# Fitting a nanobody to ribosomal protein bS18

An aspartate stands out on a helix of the small ribosomal subunit protein bS18, a negative charge in a site dominated by lysines and arginines. This protein is our target, and the binder is a nanobody. Every structure and outcome below is a computational prediction, untested by experiment.

Target sequence: MPPRKLDRKPQKPRPNPLDQAKITYIDYKDTDLLRKFISDRGKIRSRRVTRITAQQQRQVSRAIKNAREMALLPYVSK

Starting nanobody: QVQLVESGGGLVQPGGSLRLSCAASGFTDKGYFINWVRQPPGKGLEWVSDITSQGTGKTYVDSVEGRFTIIRDNDKKMVYLQMTSLKTEDTAVYYCAKDDFDFGDFYFWHEGQGTQVTVSS

Here is the predicted structure of the unmutated complex.
């Protein structure tokens, strides 16, 4: 079967992933968590897609930038 | 190209258990997040669970929390959904899917036709 997108999106958006996991502190060394908020190409994803709050987005963006500076995450994925 | 193929569905009684499998191939190895979504008969898609690329982050829809466990084995390129304490409400076609974050939408990318789970007395 050829690859395809789903014909339609789920009726409800996914819940805020940080709230559901009860995560209040964003550790820049937790790269597995941070990769939830980075696209396949390495860009930091917008709040519209991730559904986290503005405050959470600032924390996540800061942690991602710190992780990149510490060579724990790439700036761009191939 | 990315390929995701579901298997392991079947008919079970309420309270029973079942493990779904998702064979994943064609990824670039930078890490991929796998989701389980389901479509109950006559209803729209519902997101069920996701797992991070290293398996350290798992999330679930409230209705399955404590009953379902998402598991990945990156060496075998497999993701599983271990379902226990199944209820009739869990009856659906189950799909595994990759998030398509680069296009800024809610779409899930999937390959297969899903696997049917039927929970019935």
């Amino acid at each position: 079967m050829p690859p395809r997108k789903l014909d339609r999106k789920p009726q409800k958006p996914r819940p805020n992933p940080l709230d559901q996991a009860k995560i209040t502190y964003i550790d820049y060394k937790d790269t597995d968590l941070l990769r939830k908020f980075i696209s396949d190409r390495g860009k930091i994803r917008s709040r519209r897609v991730t559904r986290i709050t503005a405050q959470q987005q600032r924390q996540v963006s800061r942690a991602i930038k710190n992780a990149r500076e510490m060579a724990l995450l790439p700036y761009v994925s191939k | 190209q990315v390929q995701l193929v579901e298997s392991g569905g079947g008919l079970v009684q309420p309270g029973g258990s079942l493990r779904l499998s998702c064979a994943a191939s064609g990824f670039t190895d930078k890490g991929y997040f796998i989701n389980w979504v389901r479509q109950p008969p006559g209803k729209g898609l519902e997101w069920v669970s996701d797992i991070t690329s290293q398996g350290t982050g798992k999330t679930y829809v409230d209705s399955v929390e404590g009953r379902f466990t998402i598991i990945r084995d990156n060496d075998k390129k497999m993701v599983y959904l271990q379902m226990t304490s199944l209820k009739t409400e869990d009856t659906a076609v189950y799909y595994c899917a990759k998030d398509d974050f680069d296009f800024g939408d809610f779409y899930f990318w999937h390959e297969g036709q899903g696997t049917q789970v039927t929970v019935s007395s």

At the start, binder residues 52 to 56 curl around that aspartate, target Asp32, while the long loop beginning near binder Asp99 spreads across mostly basic target loops. Numbering is sequential along each chain, with no antibody scheme, and residues belong to the binder unless marked as the target's. Each variant is built on and compared with the reference, the best design so far.

## 1. Positions 52, 102 and 105

Q: Glutamate goes in place of Thr52, asparagine in place of Asp102 and leucine in place of Asp105. Thr52 hydrogen-bonds to target Asp32, Asp102 forms a salt bridge with target Arg41, and Asp105 grazes target Val49. Would this variant be preferred over the starting design?

A: No, the reference is predicted to bind far better. The variant has no reliable pose to inspect, though a glutamate beside target Asp32 could cause repulsion.

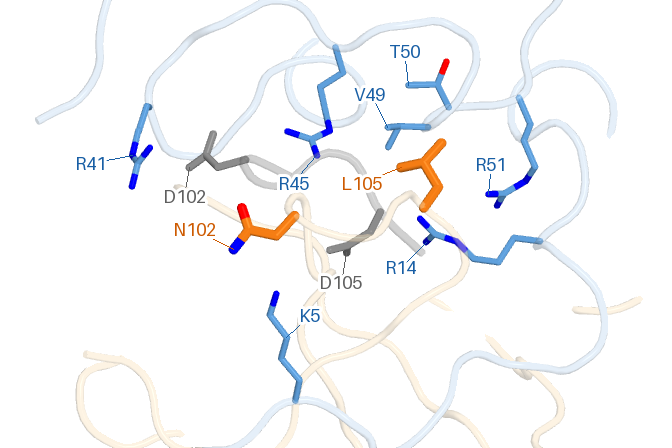
Asn102 and Leu105 overlaid on the earlier pose near target Arg41 and Val49, with old side chains gray, new ones orange and target residues blue. Here and below, any dashes link polar atoms that lie close in one sampled model; some don't hold up in repeat predictions, and the text doesn't count them.

## 2. Positions 55, 102 and 108

Q: Gly55 skims target Asp32, Asp102 pairs with target Arg41, and Phe108 rests on target Leu6 and Pro10. What do arginine in place of Gly55, serine in place of Asp102 and leucine in place of Phe108 do to affinity?

A: They lower predicted affinity. The binder's placement is again uncertain, so contacts cannot explain the drop.

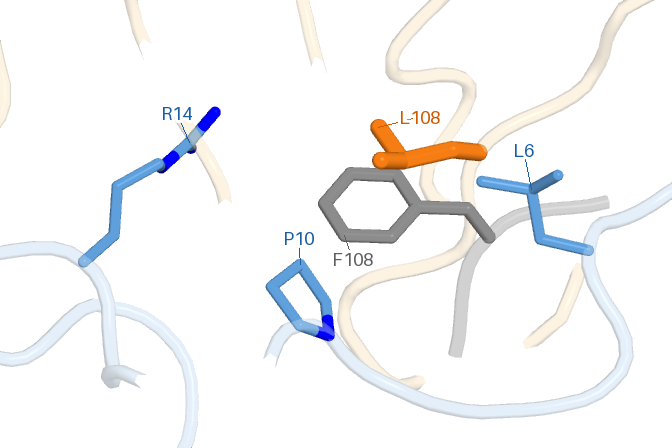
Leucine in place of Phe108, with target Leu6, Pro10 and Arg14.

## 3. Positions 33 and 109

Q: Phe33 lies against target Arg35 and Lys36, and Trp109 against target Pro3 and Arg4. True or false: with arginine in place of Phe33 and aspartate in place of Trp109, the nanobody binds less tightly.

A: True, far less tightly in the prediction, and no dependable pose emerges. Arginine may be unwelcome beside basic target residues, but this variant cannot separate the substitutions.

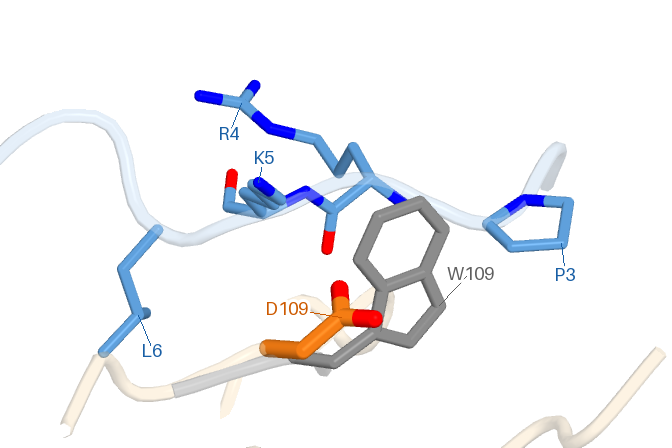
Aspartate in place of Trp109, overlaid on the earlier pose near target Pro3 and Arg4.

## 4. Positions 31 and 33

Q: Gly31 makes no lasting contact, while Phe33 leans on target Arg35 and Lys36. Where does a variant with lysine in place of Gly31 and methionine in place of Phe33 land relative to the reference?

A: Far above it in predicted binding, and both substitutions carry forward. Lys31 lies along target Arg35 despite their like charges, Met33 meets target Lys36, and the Gly55 backbone gains a hydrogen bond to target Asp32. Flexible methionine may let the neighboring loop settle better than a rigid ring does, though either substitution could be responsible.

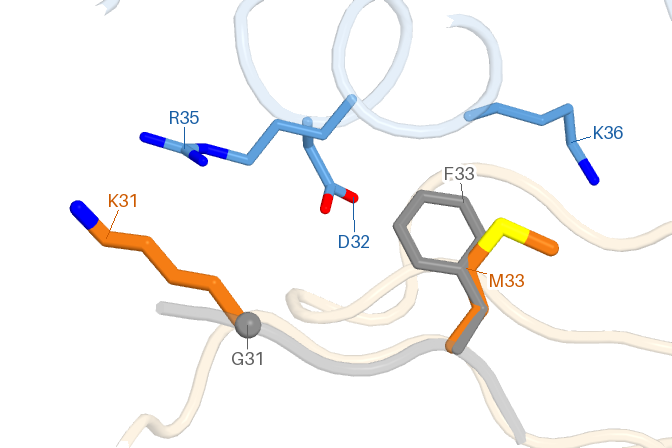
Methionine in place of Phe33 and lysine in place of Gly31, with target Asp32, Arg35 and Lys36.

## 5. Position 55

Q: Gly55 now bonds to target Asp32 through its backbone. Is a variant with arginine in place of Gly55 worse at binding than the reference?

A: Yes, it is predicted to be worse. Arg55 only brushes target Asp32, and the bond is gone. Glycine allows backbone angles that other residues resist, which this turn may need.

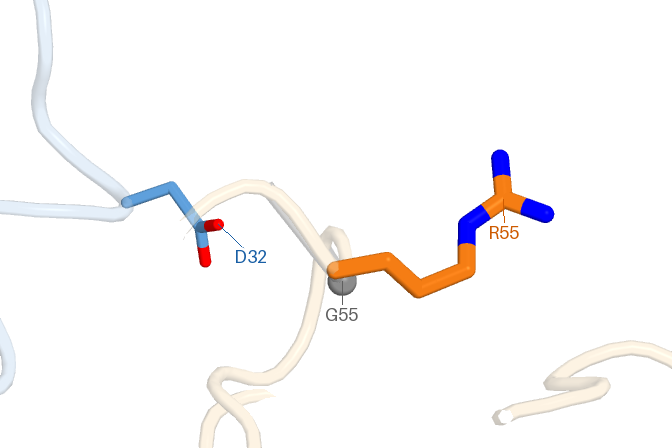
Arginine in place of Gly55, with target Asp32.

## 6. Positions 101, 105 and 110

Q: Phe101 touches target Arg45 and Val49, Asp105 now pairs with target Arg48, and His110 grazes target Lys5. Are methionine in place of Phe101, leucine in place of Asp105 and valine in place of His110 expected to increase affinity?

A: No; a decrease is expected. Met101 contacts target Ser39 and Arg45, and Val110 meets target Arg4 and Leu6. Leu105 stays against target Val49 but cannot form a salt bridge, and Leu45 loses its backbone bond to target Gln11. These polar losses may outweigh the new packing.

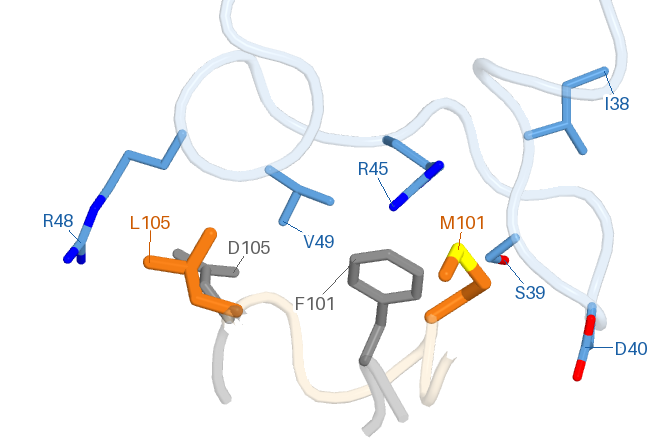
Methionine in place of Phe101 and leucine in place of Asp105, with target Arg45, Arg48 and Val49.

## 7. Position 57

Q: Gly57 scarcely reaches target Asp32. Would a variant with leucine in place of Gly57 be preferred over the reference?

A: Yes, it is predicted to bind better and becomes the reference. Leu57 settles against target Lys36, and Thr56 gains packing with target Asp32. Lysine has a long hydrocarbon stem, which probably gives leucine a useful nonpolar surface to cover.

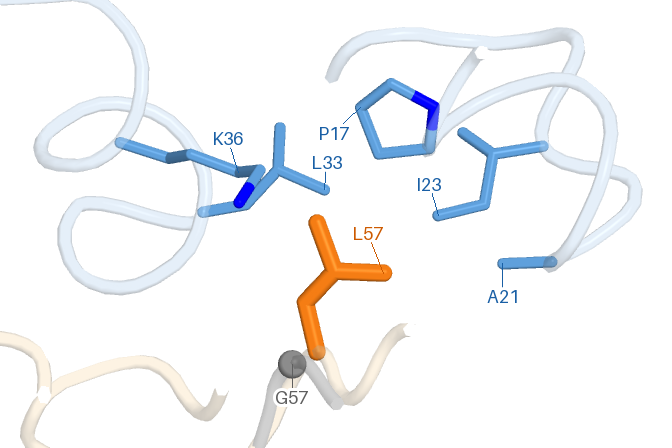
Leucine in place of Gly57, with target Pro17, Leu33 and Lys36.

## 8. Positions 56, 103 and 109

Q: Thr56 hydrogen-bonds to target Asp32, while Phe103 and Trp109 touch target Pro3. What do asparagine in place of Thr56, lysine in place of Phe103 and aspartate in place of Trp109 do to affinity?

A: They raise predicted affinity, and all three are kept. Asn56 retains a backbone bond to target Asp32 and adds a hydrogen bond to target Asp30. Lys103 and Asp109 make no steady contact, suggesting the aromatic rings are dispensable. The new bond may help, but its contribution is not isolated.

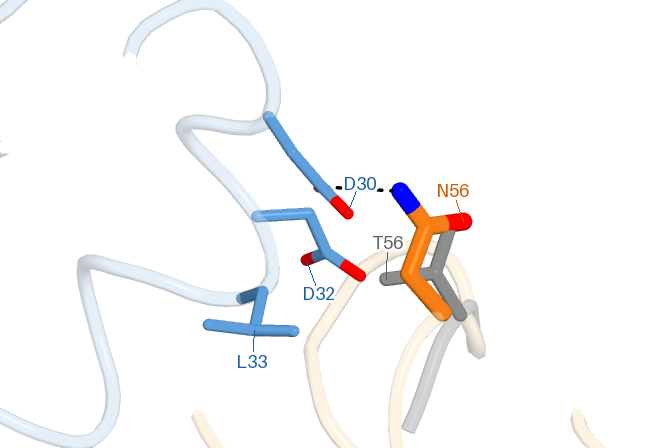
Asparagine in place of Thr56, with target Asp30, Asp32 and Leu33.

## 9. Position 105

Q: Asp105 now forms a salt bridge with target Arg14 and also contacts target Lys9 and Val49. True or false: valine in place of Asp105 makes the nanobody bind less tightly.

A: True, modelled binding weakens. Val105 keeps only a glancing contact with target Val49. As with the leucine variants, losing an acid amid so much positive charge is a likely cost.

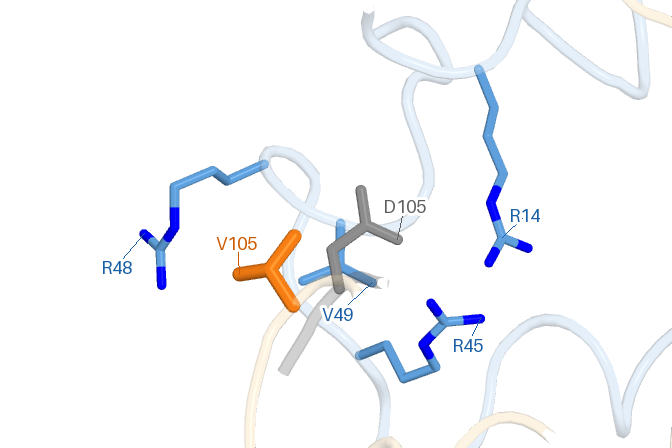
Valine in place of Asp105, with target Arg14 and Val49.

## 10. Positions 33, 100 and 106

Q: Met33 touches target Lys36, Asp100 sits near target Asp40, and Phe106 covers target Lys9, Pro10, Pro13 and Arg14. Where does a variant with arginine in place of Met33, serine in place of Asp100 and aspartate in place of Phe106 land?

A: Below the reference in predicted binding. Ser100 removes a like-charge pairing, and Asp106 forms salt bridges with target Arg14 and Arg51. However, Asp99 loses its own bridge to target Arg14, and Arg33 sits close to target Lys36 and Arg45. Repulsion there may outweigh the gains.

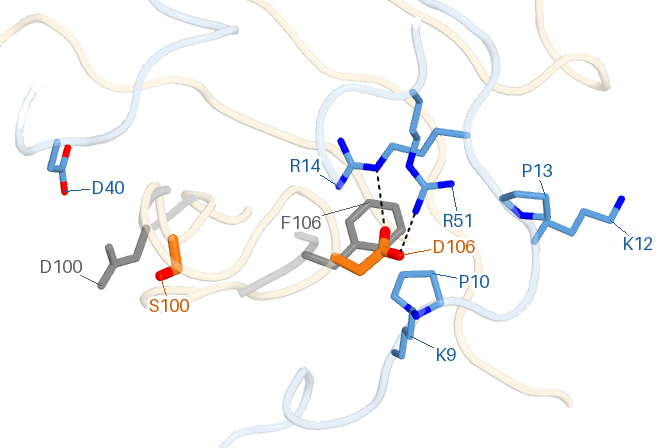
Aspartate in place of Phe106 and serine in place of Asp100, with target Arg14, Asp40 and Arg51.

## 11. Position 33

Q: Met33 rests against target Lys36. Is a variant with only arginine in place of Met33 worse at binding than the reference?

A: Yes, it is predicted to be far worse. Arg33 gives up that packing and ends up near target Arg14, while Phe101 loses its backbone bond to target Asp40. A positive charge seems poorly suited to this basic patch.

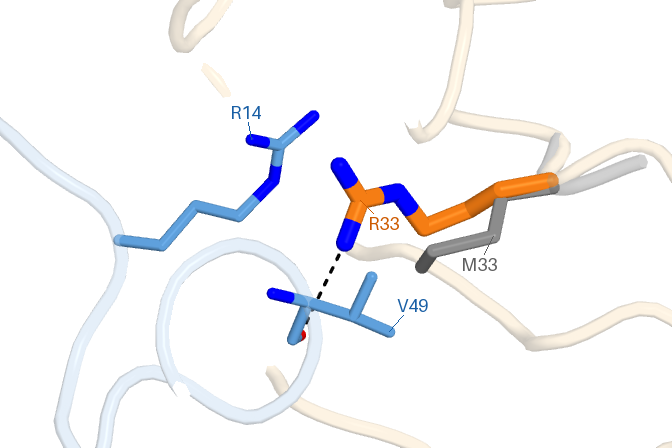
Arginine in place of Met33, with the old binder overlaid on the new pose near target Arg14 and Val49.

## 12. Positions 53, 106 and 107

Q: Ser53 hydrogen-bonds to target Asp32, Phe106 covers the target loop around Pro10, and Tyr107 skims target Arg4. Are arginine in place of Ser53, leucine in place of Phe106 and phenylalanine in place of Tyr107 expected to increase affinity?

A: No; a decrease is expected. Leu106 keeps the same partners, and Phe107 meets target Lys9. Arg53 reaches target Arg35 but lacks serine's side-chain bond to target Asp32, which also loses contacts with Thr52 and Gly55. A looser hold on that aspartate may be the cause.

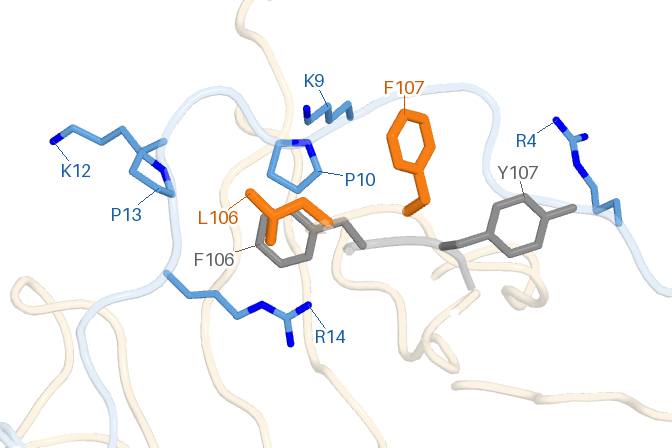
Leucine in place of Phe106 and phenylalanine in place of Tyr107, with target Lys9, Pro10, Pro13 and Arg14.

## 13. Positions 33, 50 and 56

Q: Met33 touches target Lys36, Asp50 forms salt bridges with target Arg14 and Lys36, and Asn56 bonds to target Asp30 and Asp32. Would a variant with glutamate in place of both Met33 and Asn56, and alanine in place of Asp50, be preferred?

A: No, the reference is predicted to bind far better. Glu33 pairs with target Lys36, but Asp50's bridges vanish, and Thr52 and Ser53 lose hydrogen bonds to target Asp32. Glu56 now presses against that same acid. Lost bridges and repulsion could both contribute.

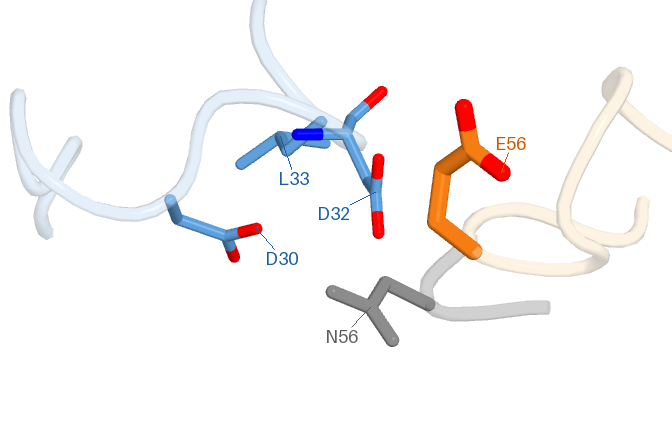
Glutamate in place of Asn56, with target Asp30, Asp32 and Leu33.

## 14. Positions 53, 54 and 56

Q: Ser53, Gln54 and Asn56 all bond to target Asp32 through their backbones. What do lysine in place of Ser53 and arginine in place of both Gln54 and Asn56 do to affinity?

A: Nothing meaningful; predicted affinity holds steady, and the reference stays. The backbone bonds survive, and Arg56 forms a salt bridge with target Asp30. That gain may be offset by Lys53, which lacks serine's hydroxyl and sits near target Arg35.

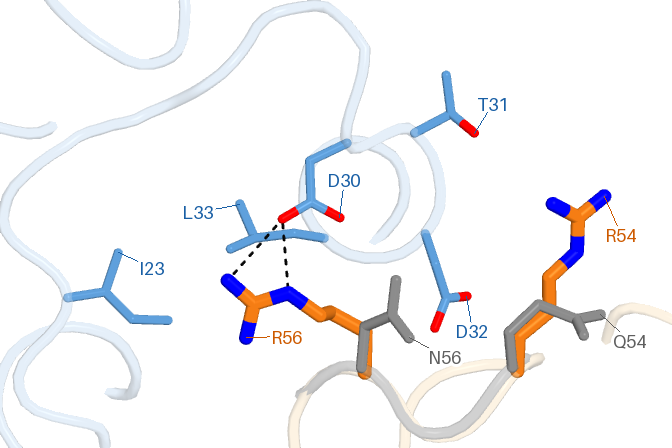
Arginine in place of Asn56 and Gln54, with target Asp30, Asp32 and Leu33.

## 15. Position 52

Q: Thr52 both hydrogen-bonds to target Asp32 and nestles against it. True or false: serine in place of Thr52 makes the nanobody bind less tightly.

A: True, computed binding is weaker. Ser52 keeps the bond but loses the packing, Gly55 lets go of target Asp32, and Asn56 shifts away from target Asp30. Threonine's extra methyl group may brace the whole turn.

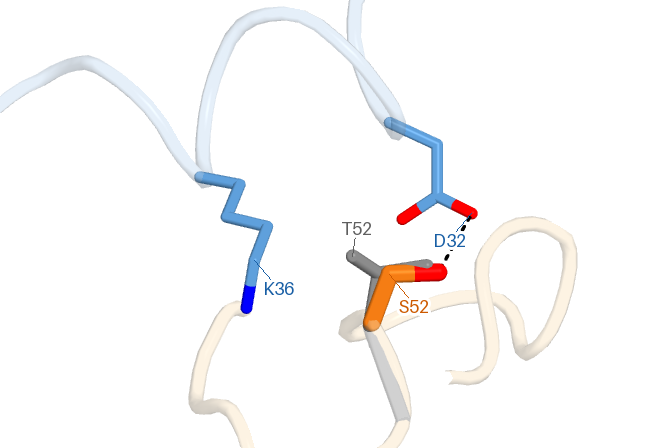
Serine in place of Thr52, with target Asp32 and Lys36.

## 16. Positions 52 and 57

Q: Thr52 holds target Asp32, and Leu57 leans on target Lys36. Where does a variant with asparagine in place of Thr52 and phenylalanine in place of Leu57 land?

A: Far below the reference in predicted binding. Phe57 spreads over target Pro17, Leu33, Lys36 and Phe37, but Asn52 hardly reaches target Asp32, and residues 53 to 55 lose their backbone bonds to it. Either substitution could dislodge the turn, and the broader packing apparently cannot compensate.

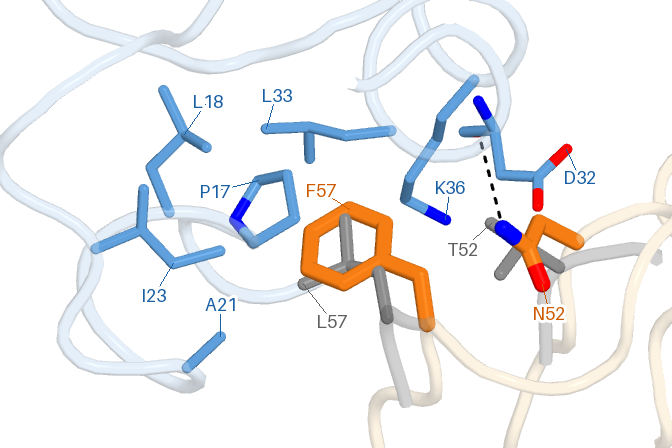
Phenylalanine in place of Leu57 and asparagine in place of Thr52, with target Pro17, Asp32, Leu33 and Lys36.

## 17. Position 56

Q: Asn56 bonds to target Asp30 through its side chain and to target Asp32 through its backbone. Is a variant with serine in place of Asn56 worse at binding?

A: No, it is predicted to be equivalent, and the reference stays. Ser56 trades the bond to target Asp30 for bonds to target Asp32 and the backbone of target Leu33, apparently an even exchange.

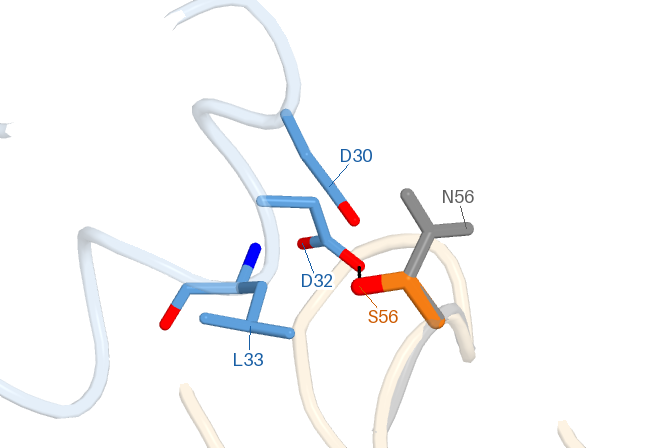
Serine in place of Asn56, with target Asp30, Asp32 and Leu33.

## What this target wants

The best design overall is variant 8, carrying Lys31, Met33, Asn56, Leu57, Lys103 and Asp109. It is predicted to bind far better than the start, with a confidently modelled interface.

Final sequence: QVQLVESGGGLVQPGGSLRLSCAASGFTDKKYMINWVRQPPGKGLEWVSDITSQGNLKTYVDSVEGRFTIIRDNDKKMVYLQMTSLKTEDTAVYYCAKDDFDKGDFYFDHEGQGTQVTVSS

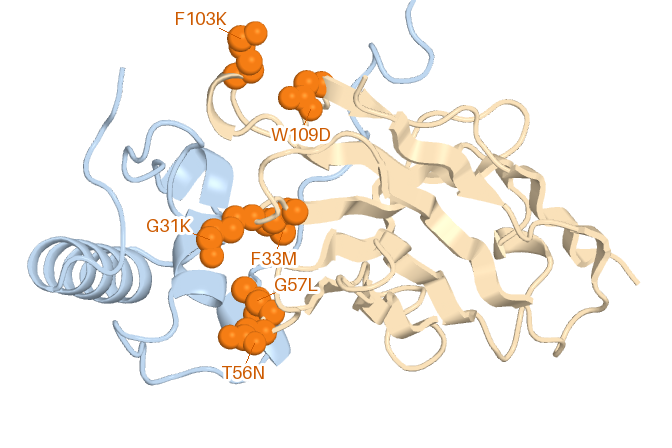
The final complex, with the target pale blue, the binder pale orange and side chains that differ from the start as orange spheres.

The predictions favor an intact turn at binder positions 52 to 56, aiming its backbone at target Asp32. Threonine at 52 and glycine at 55 appear to maintain that shape. Position 56 is more tolerant, accepting asparagine, serine or, alongside other substitutions, arginine.

Beside target Lys36, they favor flexible nonpolar side chains: methionine at 33 and leucine at 57. Around target Arg14, the best design keeps aspartates at 50, 99 and 105, though only 105 is tested alone. Phenylalanines at 101, 106 and 108 supply packing against the target's loops, while Asp102 hydrogen-bonds around target Ser39.

The predictions argue against arginine at 33, a nonpolar residue at 105, and extra packing or salt bridges that come at the expense of the hold on target Asp32.